Engineer: The target is an RNase H type-1 domain-containing protein: MSRAGPTLHYMLGGPGAAPPDGATLPANLSMEVRLRECLLIYVDAALDRNGRAGCGLAVFFRGRLLYAESFGLDHTGGSAQLEAQVCAGALDLAAARWPAYRVVVRTDCAPVVRSRSQASETFRLAVSEVRERVRHRHRVVRYVSRRANPAHELAREGLRSMSKRNLSLAA

The starting design is a 77-residue minibinder: MTREEYLRELRERLEEEWARDPSDFKTPRVLRAMREVALEYARATGLPPEEVLARAYFYALLFRSAFLNARRRARRR

Predicted starting complex, target first:
């Protein structure tokens, strides 16, 4: 059964809606539940030619959206390097918020999943951050196609916010 | 306090600490600075402090990446 991931617009109730606060998951769910089910965390990054970037993150458990983030920042570097950093950030968020849960991070950046040593120094360092965080056997980074990645819209929203922010500062 | 103001303050505070000692992302000083800014934002907005702190780890790692990239560019000169 094929299923595209939900678009964030649909899940957040339309344009301009604030993302929902994440639901608190019980820290003491049975070991069986925690081992059989996982937090599914989608990430994506978008860059423009002007050193601006957007990052997107969406957290699901049992098919329900728990948390969404759209975030803009200045970034001088490659897109794959940035996406590796978003993966590492997602793993840090999960470790802080849901420490007892199995986590699968989804990215549409295949180099991050394959982690080859021939990449640039900045990319290798970013991937080492991911590797450090997935050393725990209940965490993994997996590939997802762009069409099935709900964080894609969040990353674009974050990038667009950098342009709106600049216009507001002109005032 | 807006979210944008919070993120700017968080970035600036963490960059001050990393400029003093860039060797480690999570020194006690860095963690204290992160907590101070995050808790101020949580108080100002009424958001649960533990959630704001958890989100701060996400933001801090991304800010750390930008800091290190800028530092490497400066050293290549």

How does it sit?

Analyst: All structures and binding changes here are computed, not measured. The binder lays its third helix across target strands and helices, with Phe58 and Leu62 on a patch that includes target Leu57, Phe71 and Val86. From its first helix and a loop, Arg3 and Lys26 form salt bridges with target Glu69 and Asp92, respectively.

Engineer: Does the binder replacement p.Asn69Ala enhance binding?

Analyst: No, it greatly reduces predicted binding. Asn69, on the third helix, hydrogen-bonds to target Gln81. Alanine's methyl group cannot, and the variant has no reliable placement, suggesting that this polar contact helps seat the helix.

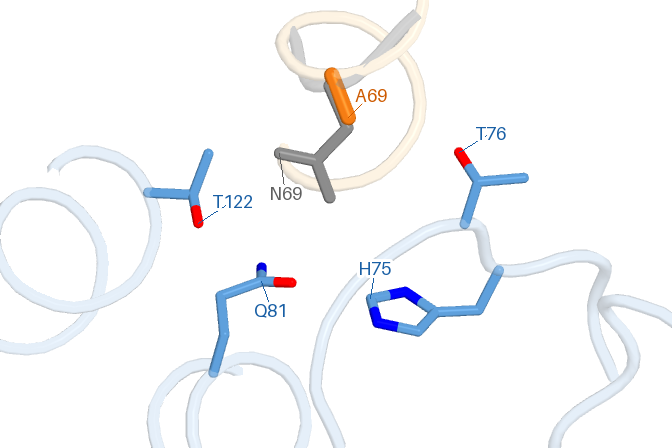
p.Asn69Ala overlaid on the earlier pose, with the old side chain gray, the new one orange, and target residues including Gln81 and Thr122 blue. Each close-up shows one of several predicted models, with close polar atoms joined by dashes; the text counts only contacts that most of the models share.

Engineer: True or false: p.Ala54Arg/p.Tyr59Leu would outperform the starting design.

Analyst: False, it is predicted to underperform badly, with no dependable pose. Binder Ala54 rests against target Arg97, where another arginine may be repelled. Binder Tyr59 hydrogen-bonds to target Glu69 and lies against Phe71, using a hydroxyl and ring that leucine lacks. Either replacement could be responsible.

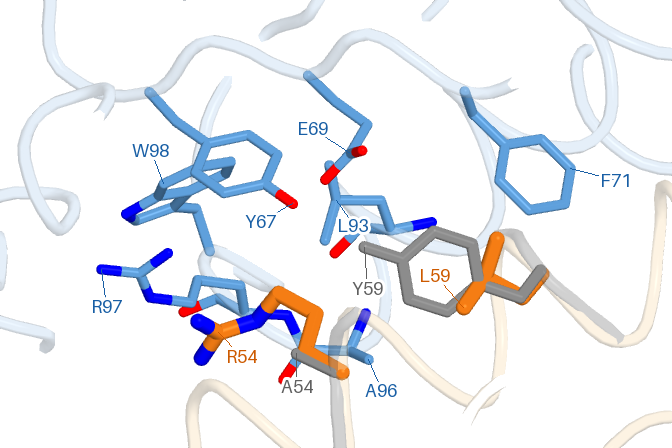
p.Ala54Arg/p.Tyr59Leu overlaid on the earlier pose, beside target Glu69, Phe71 and Arg97.

Engineer: How does p.Phe25Leu alter the way the binder recognises the target?

Analyst: Predicted recognition improves greatly, making this the best design so far, and Leu25 carries forward. Neither side chain at this loop position keeps a lasting target contact, so the contacts don't explain the gain.

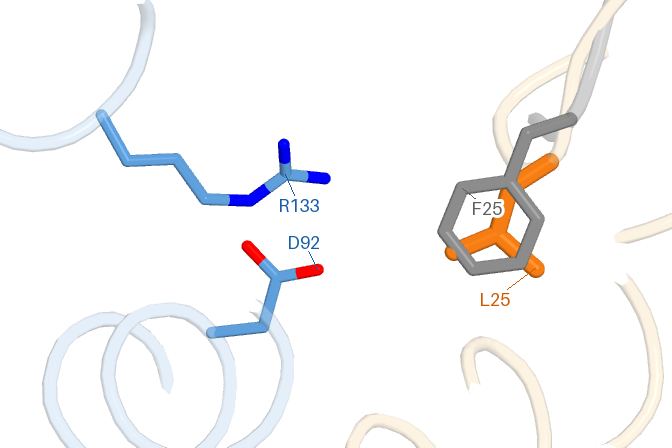
p.Phe25Leu with target Asp92 and Arg133.

Engineer: Could p.Arg55Leu cost that design some grip?

Analyst: Yes, the modelled grip loosens sharply. Arg55, on the third helix, leans on target Tyr67. Leucine keeps that contact and adds target Leu93, while binder Arg73 reaches target Thr76. However, binder Ala54, Phe58 and Leu62 lose target Ala96, Glu69 and Cys55, respectively. The extra hydrophobic contact may come at the price of a shifted helix.

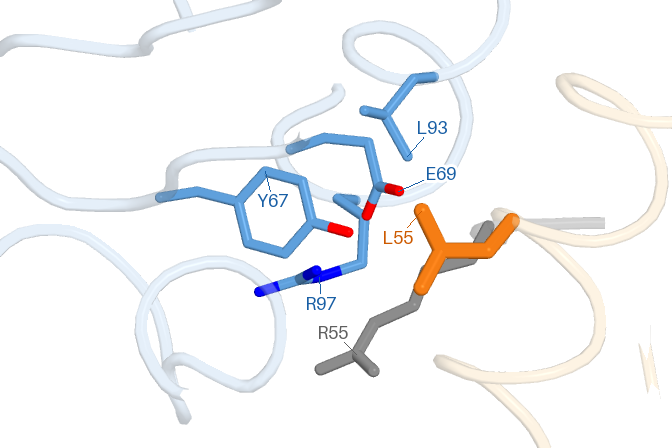
p.Arg55Leu with target Tyr67, Leu93 and Arg97.

Engineer: Would p.Asp24Gly/p.Leu25Phe be a stronger or weaker candidate?

Analyst: Much weaker, the prediction suggests. Loop position 24 has no sustained target contact before or after, and the restored Phe25 only grazes target Arg133. Undoing the earlier gain probably hurts. Glycine might also loosen the loop, but its share is unknown.

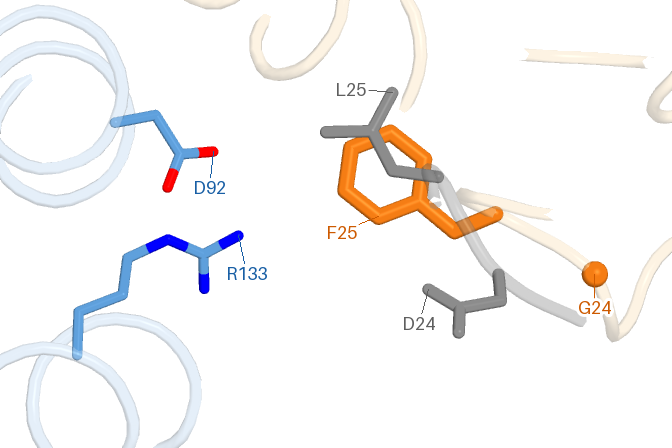
p.Asp24Gly/p.Leu25Phe with target Asp92 and Arg133.

Engineer: Predict the outcome of p.Ala54Leu/p.Arg72Leu on complex formation.

Analyst: It is predicted to be strongly disfavoured, with no settled arrangement. In the best design so far, Ala54 fits against target Ala96 and Arg97, and binder Arg72 meets target Thr122. Leucine may crowd the first site or suit the polar second site poorly. This trial cannot separate the two.

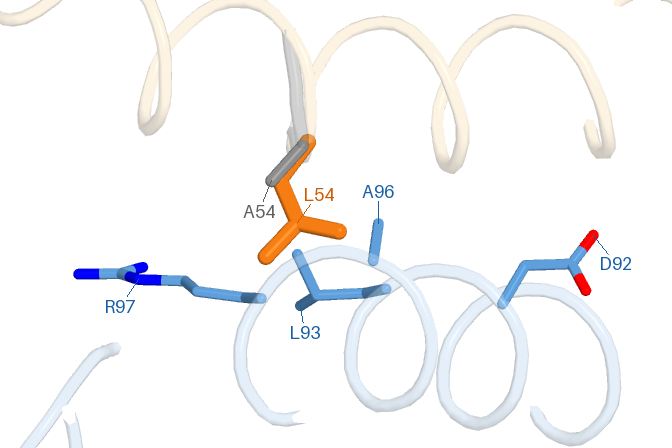
p.Ala54Leu overlaid on the earlier pose, beside target Ala96 and Arg97.

Engineer: Does p.Phe58Leu/p.Tyr59Trp enhance binding?

Analyst: No, predicted binding falls steeply, and the pose becomes uncertain. Binder Phe58 covers target Leu57, Glu69, Val86 and Gly89, a surface leucine may underfill. Next door, tryptophan adds bulk and removes the tyrosine hydroxyl suited to bonding with target Glu69. Either could disturb the middle of the interface.

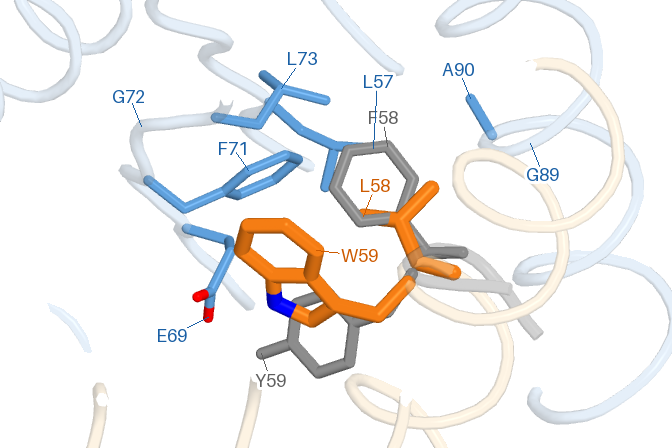
p.Phe58Leu/p.Tyr59Trp with target Leu57, Glu69, Phe71 and Gly89.

Engineer: True or false: p.Phe58Trp would outperform the best design so far.

Analyst: False, it is expected to fall far short. The larger ring adds target Cys55 and Phe71 but gives up Val86, and binder Ser65 loses its hydrogen bond to target Gln81. Tryptophan may push the helix out of position even while touching more residues.

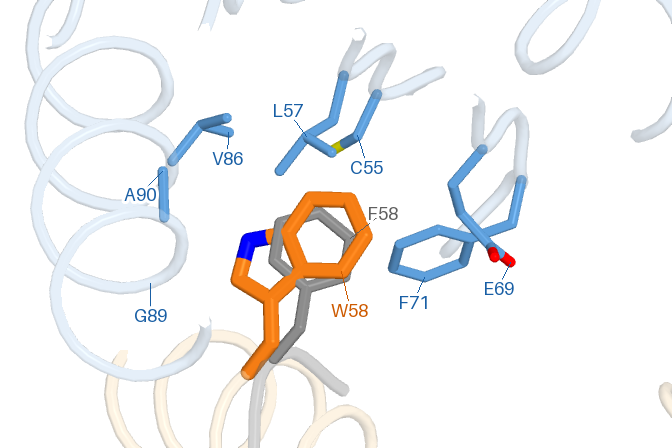
p.Phe58Trp with target Cys55, Leu57, Phe71 and Val86.

Engineer: How does p.Leu62Arg/p.Asn69Glu alter recognition?

Analyst: Computed recognition worsens greatly, leaving no trustworthy pose. Binder Leu62 nestles among target Cys55, Phe71, Gln85 and Val86, a largely nonpolar site where burying arginine's charge is probably costly. Glutamate at binder position 69 puts a charge beside target Gln81 and, unlike asparagine, offers no side-chain hydrogen-bond donor. Both may contribute.

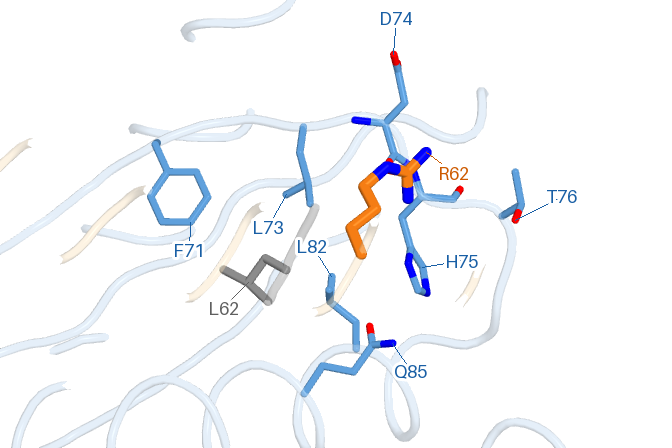
p.Leu62Arg with target Phe71, Leu73 and Gln85.

Engineer: Could p.Ser65Thr/p.Ala70Glu cost the binder some grip?

Analyst: Yes, the predicted grip is much looser. Threonine keeps binder Ser65's packing against target Gln85, but the hydrogen bond moves from target Gln81 to Gln85. Binder position 70 only brushes target Thr76 either way. Threonine's branching may sit poorly in the helix, though the added charge could also matter.

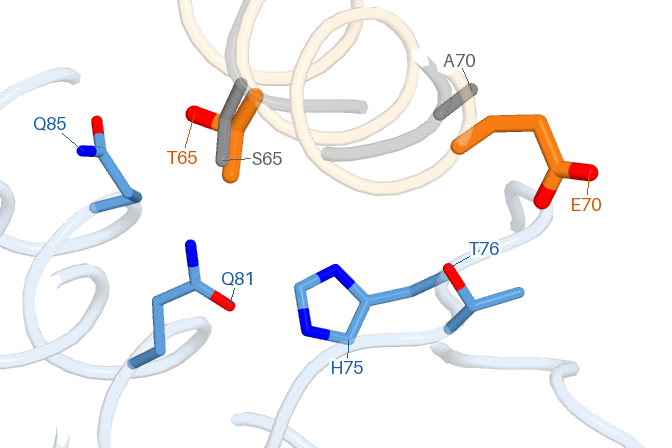
p.Ser65Thr/p.Ala70Glu with target Thr76, Gln81 and Gln85.

Engineer: Would p.Arg3Ile make a stronger or weaker candidate?

Analyst: Far weaker, by prediction. Binder Arg3 pairs with target Glu69 and hydrogen-bonds to the backbone of target Ser70. Isoleucine's side chain can do neither, and the variant finds no clear seat, so arginine probably ties the first helix to this strand.

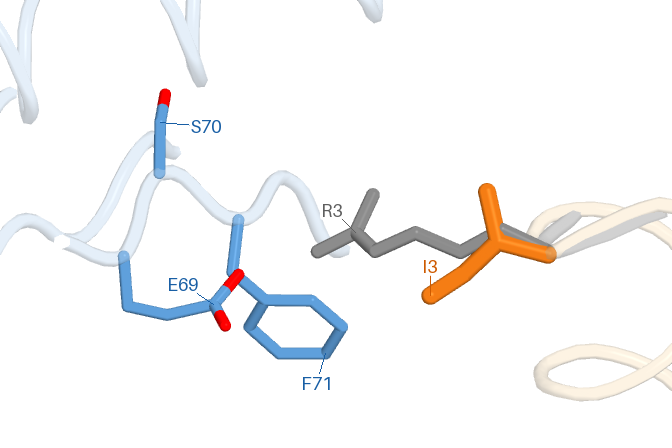
p.Arg3Ile overlaid on the earlier pose, beside target Glu69, Ser70 and Phe71.

Engineer: Predict what p.Leu61Val/p.Leu62Phe does to complex formation.

Analyst: It is predicted to be heavily disfavoured, with the placement unresolved. Binder Leu61 touches target Ala88, which the shorter, less helix-friendly valine may not reach. Phenylalanine may overfill binder Leu62's site by target Phe71 and Val86. Neither effect is isolated.

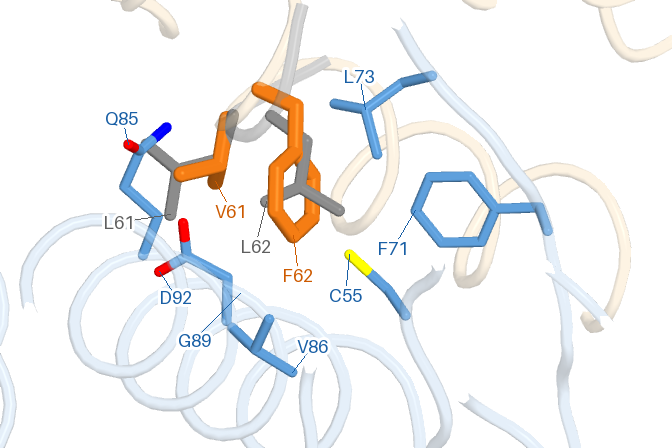
p.Leu61Val/p.Leu62Phe with target Cys55, Phe71, Gln85 and Val86.

Engineer: Does p.Leu62Gln/p.Arg64Pro enhance binding?

Analyst: No, it sharply reduces modelled binding, and no convincing pose emerges. Glutamine brings a polar amide into that same hydrophobic site. Binder Arg64 only skims target Glu129, but proline there could kink the third helix. Either might account for the loss.

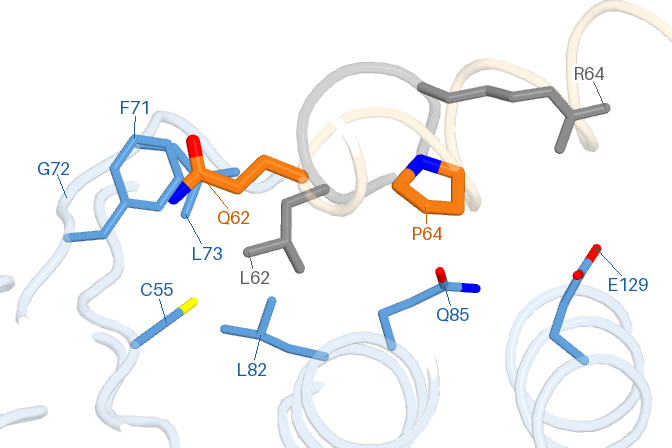
p.Leu62Gln/p.Arg64Pro overlaid on the earlier pose, beside target Cys55, Phe71 and Glu129.

Engineer: True or false: p.Ala33Val/p.Leu61Met would outperform the best design so far.

Analyst: True, by a wide predicted margin, and both replacements carry forward. Where binder Leu61 meets target Ala88, the longer, flexible methionine spans Gln85, Ala88 and Gly89. Target His75 also gains a hydrogen bond from binder Ser65 and packing from binder Ala66. Position 33, in the binder's second helix, has no persistent target contact with either residue. Methionine offers the visible explanation, but valine could help within the binder, so the credit stays with the pair.

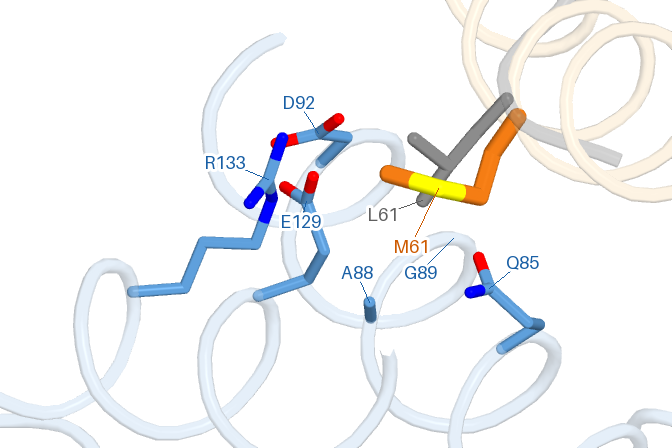
p.Leu61Met with target Gln85, Ala88 and Gly89.

Engineer: How does p.Lys26Phe alter that design's recognition of the target?

Analyst: Predicted recognition worsens severely, and the binder cannot be placed with confidence. Phenylalanine removes the loop's salt bridge to target Asp92. That attraction seems to outweigh any repulsion between the lysine and nearby target Arg133.

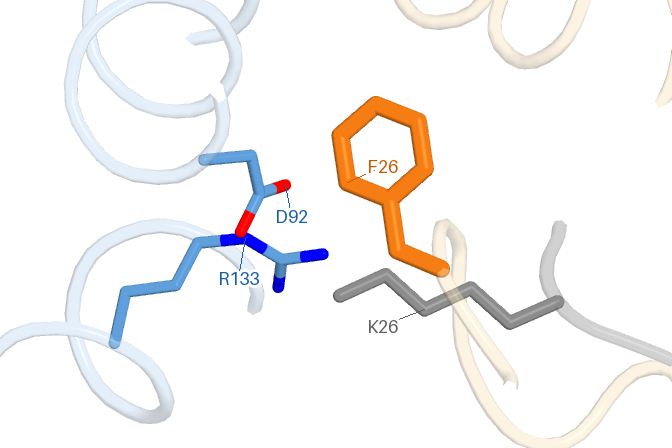
p.Lys26Phe with target Asp92 and Arg133.

Engineer: Could p.Leu25Pro cost the binder some grip?

Analyst: Yes, the computed grip loosens. Binder Leu25 now lightly touches target Asp92 and Arg133. Proline instead settles against target Glu129, and binder Asn69 gains a hydrogen bond to target His75. However, binder Arg3 loses its bond to the target's Ser70 backbone, and binder Leu62 and Ala66 part from target Gln85 and His75, respectively. Proline may reshape the loop and tilt the binder.

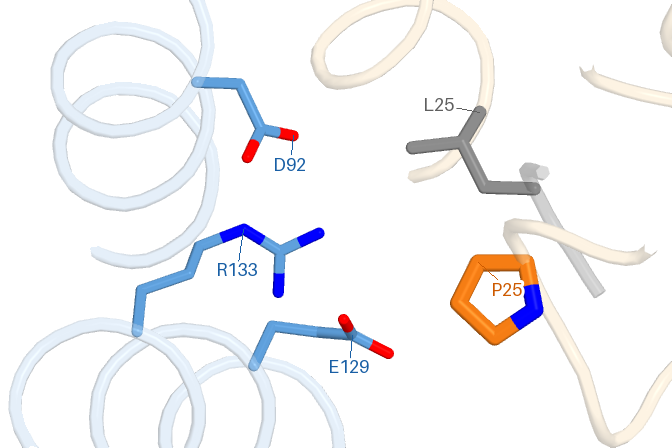
p.Leu25Pro with target Asp92, Glu129 and Arg133.

Engineer: Which design ranks best overall?

Analyst: The one carrying p.Phe25Leu/p.Ala33Val/p.Leu61Met, which has a confidently modelled interface and is predicted to bind far better than the start: MTREEYLRELRERLEEEWARDPSDLKTPRVLRVMREVALEYARATGLPPEEVLARAYFYAMLFRSAFLNARRRARRR

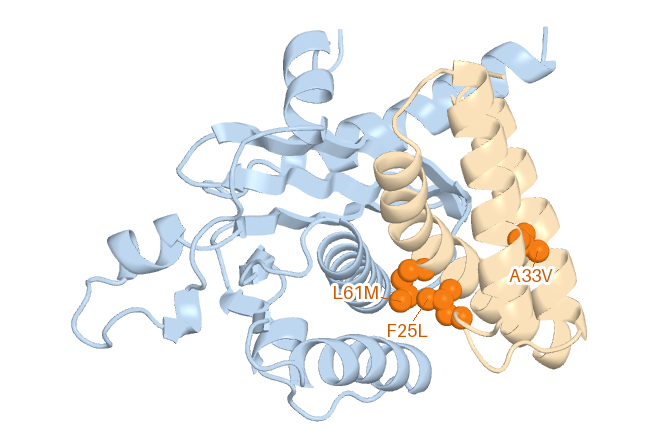
The whole final complex, with the target pale blue, the binder pale orange, and side chains that differ from the start as orange spheres.

Engineer: What does this target want from a binder?

Analyst: The predictions favour a helix with a closely fitted hydrophobic face: Phe58, Tyr59 and Leu62 over the patch formed by target Cys55, Leu57, Phe71 and Val86, and Met61 along target Gln85, Ala88 and Gly89. Support for Met61 comes only alongside binder Val33. In the binder's loop, leucine beats phenylalanine and proline at position 25 despite little direct contact.

Around that core, they favour polar anchors: binder Arg3 and Tyr59 to target Glu69, binder Lys26 to target Asp92, binder Ser65 to target His75, and binder Asn69 to target Gln81. Binder Glu4, Glu51 and Arg64 add salt bridges to target Arg165, Arg97 and Glu129, respectively, though their individual worth is untested.

They disfavour nonpolar replacements for binder Arg3, Lys26, Arg55 and Asn69, and a larger ring at 58. Less certainly, since the evidence comes from paired replacements, they argue against bulk at 54, polar or aromatic side chains at 62, and proline within the binding helix.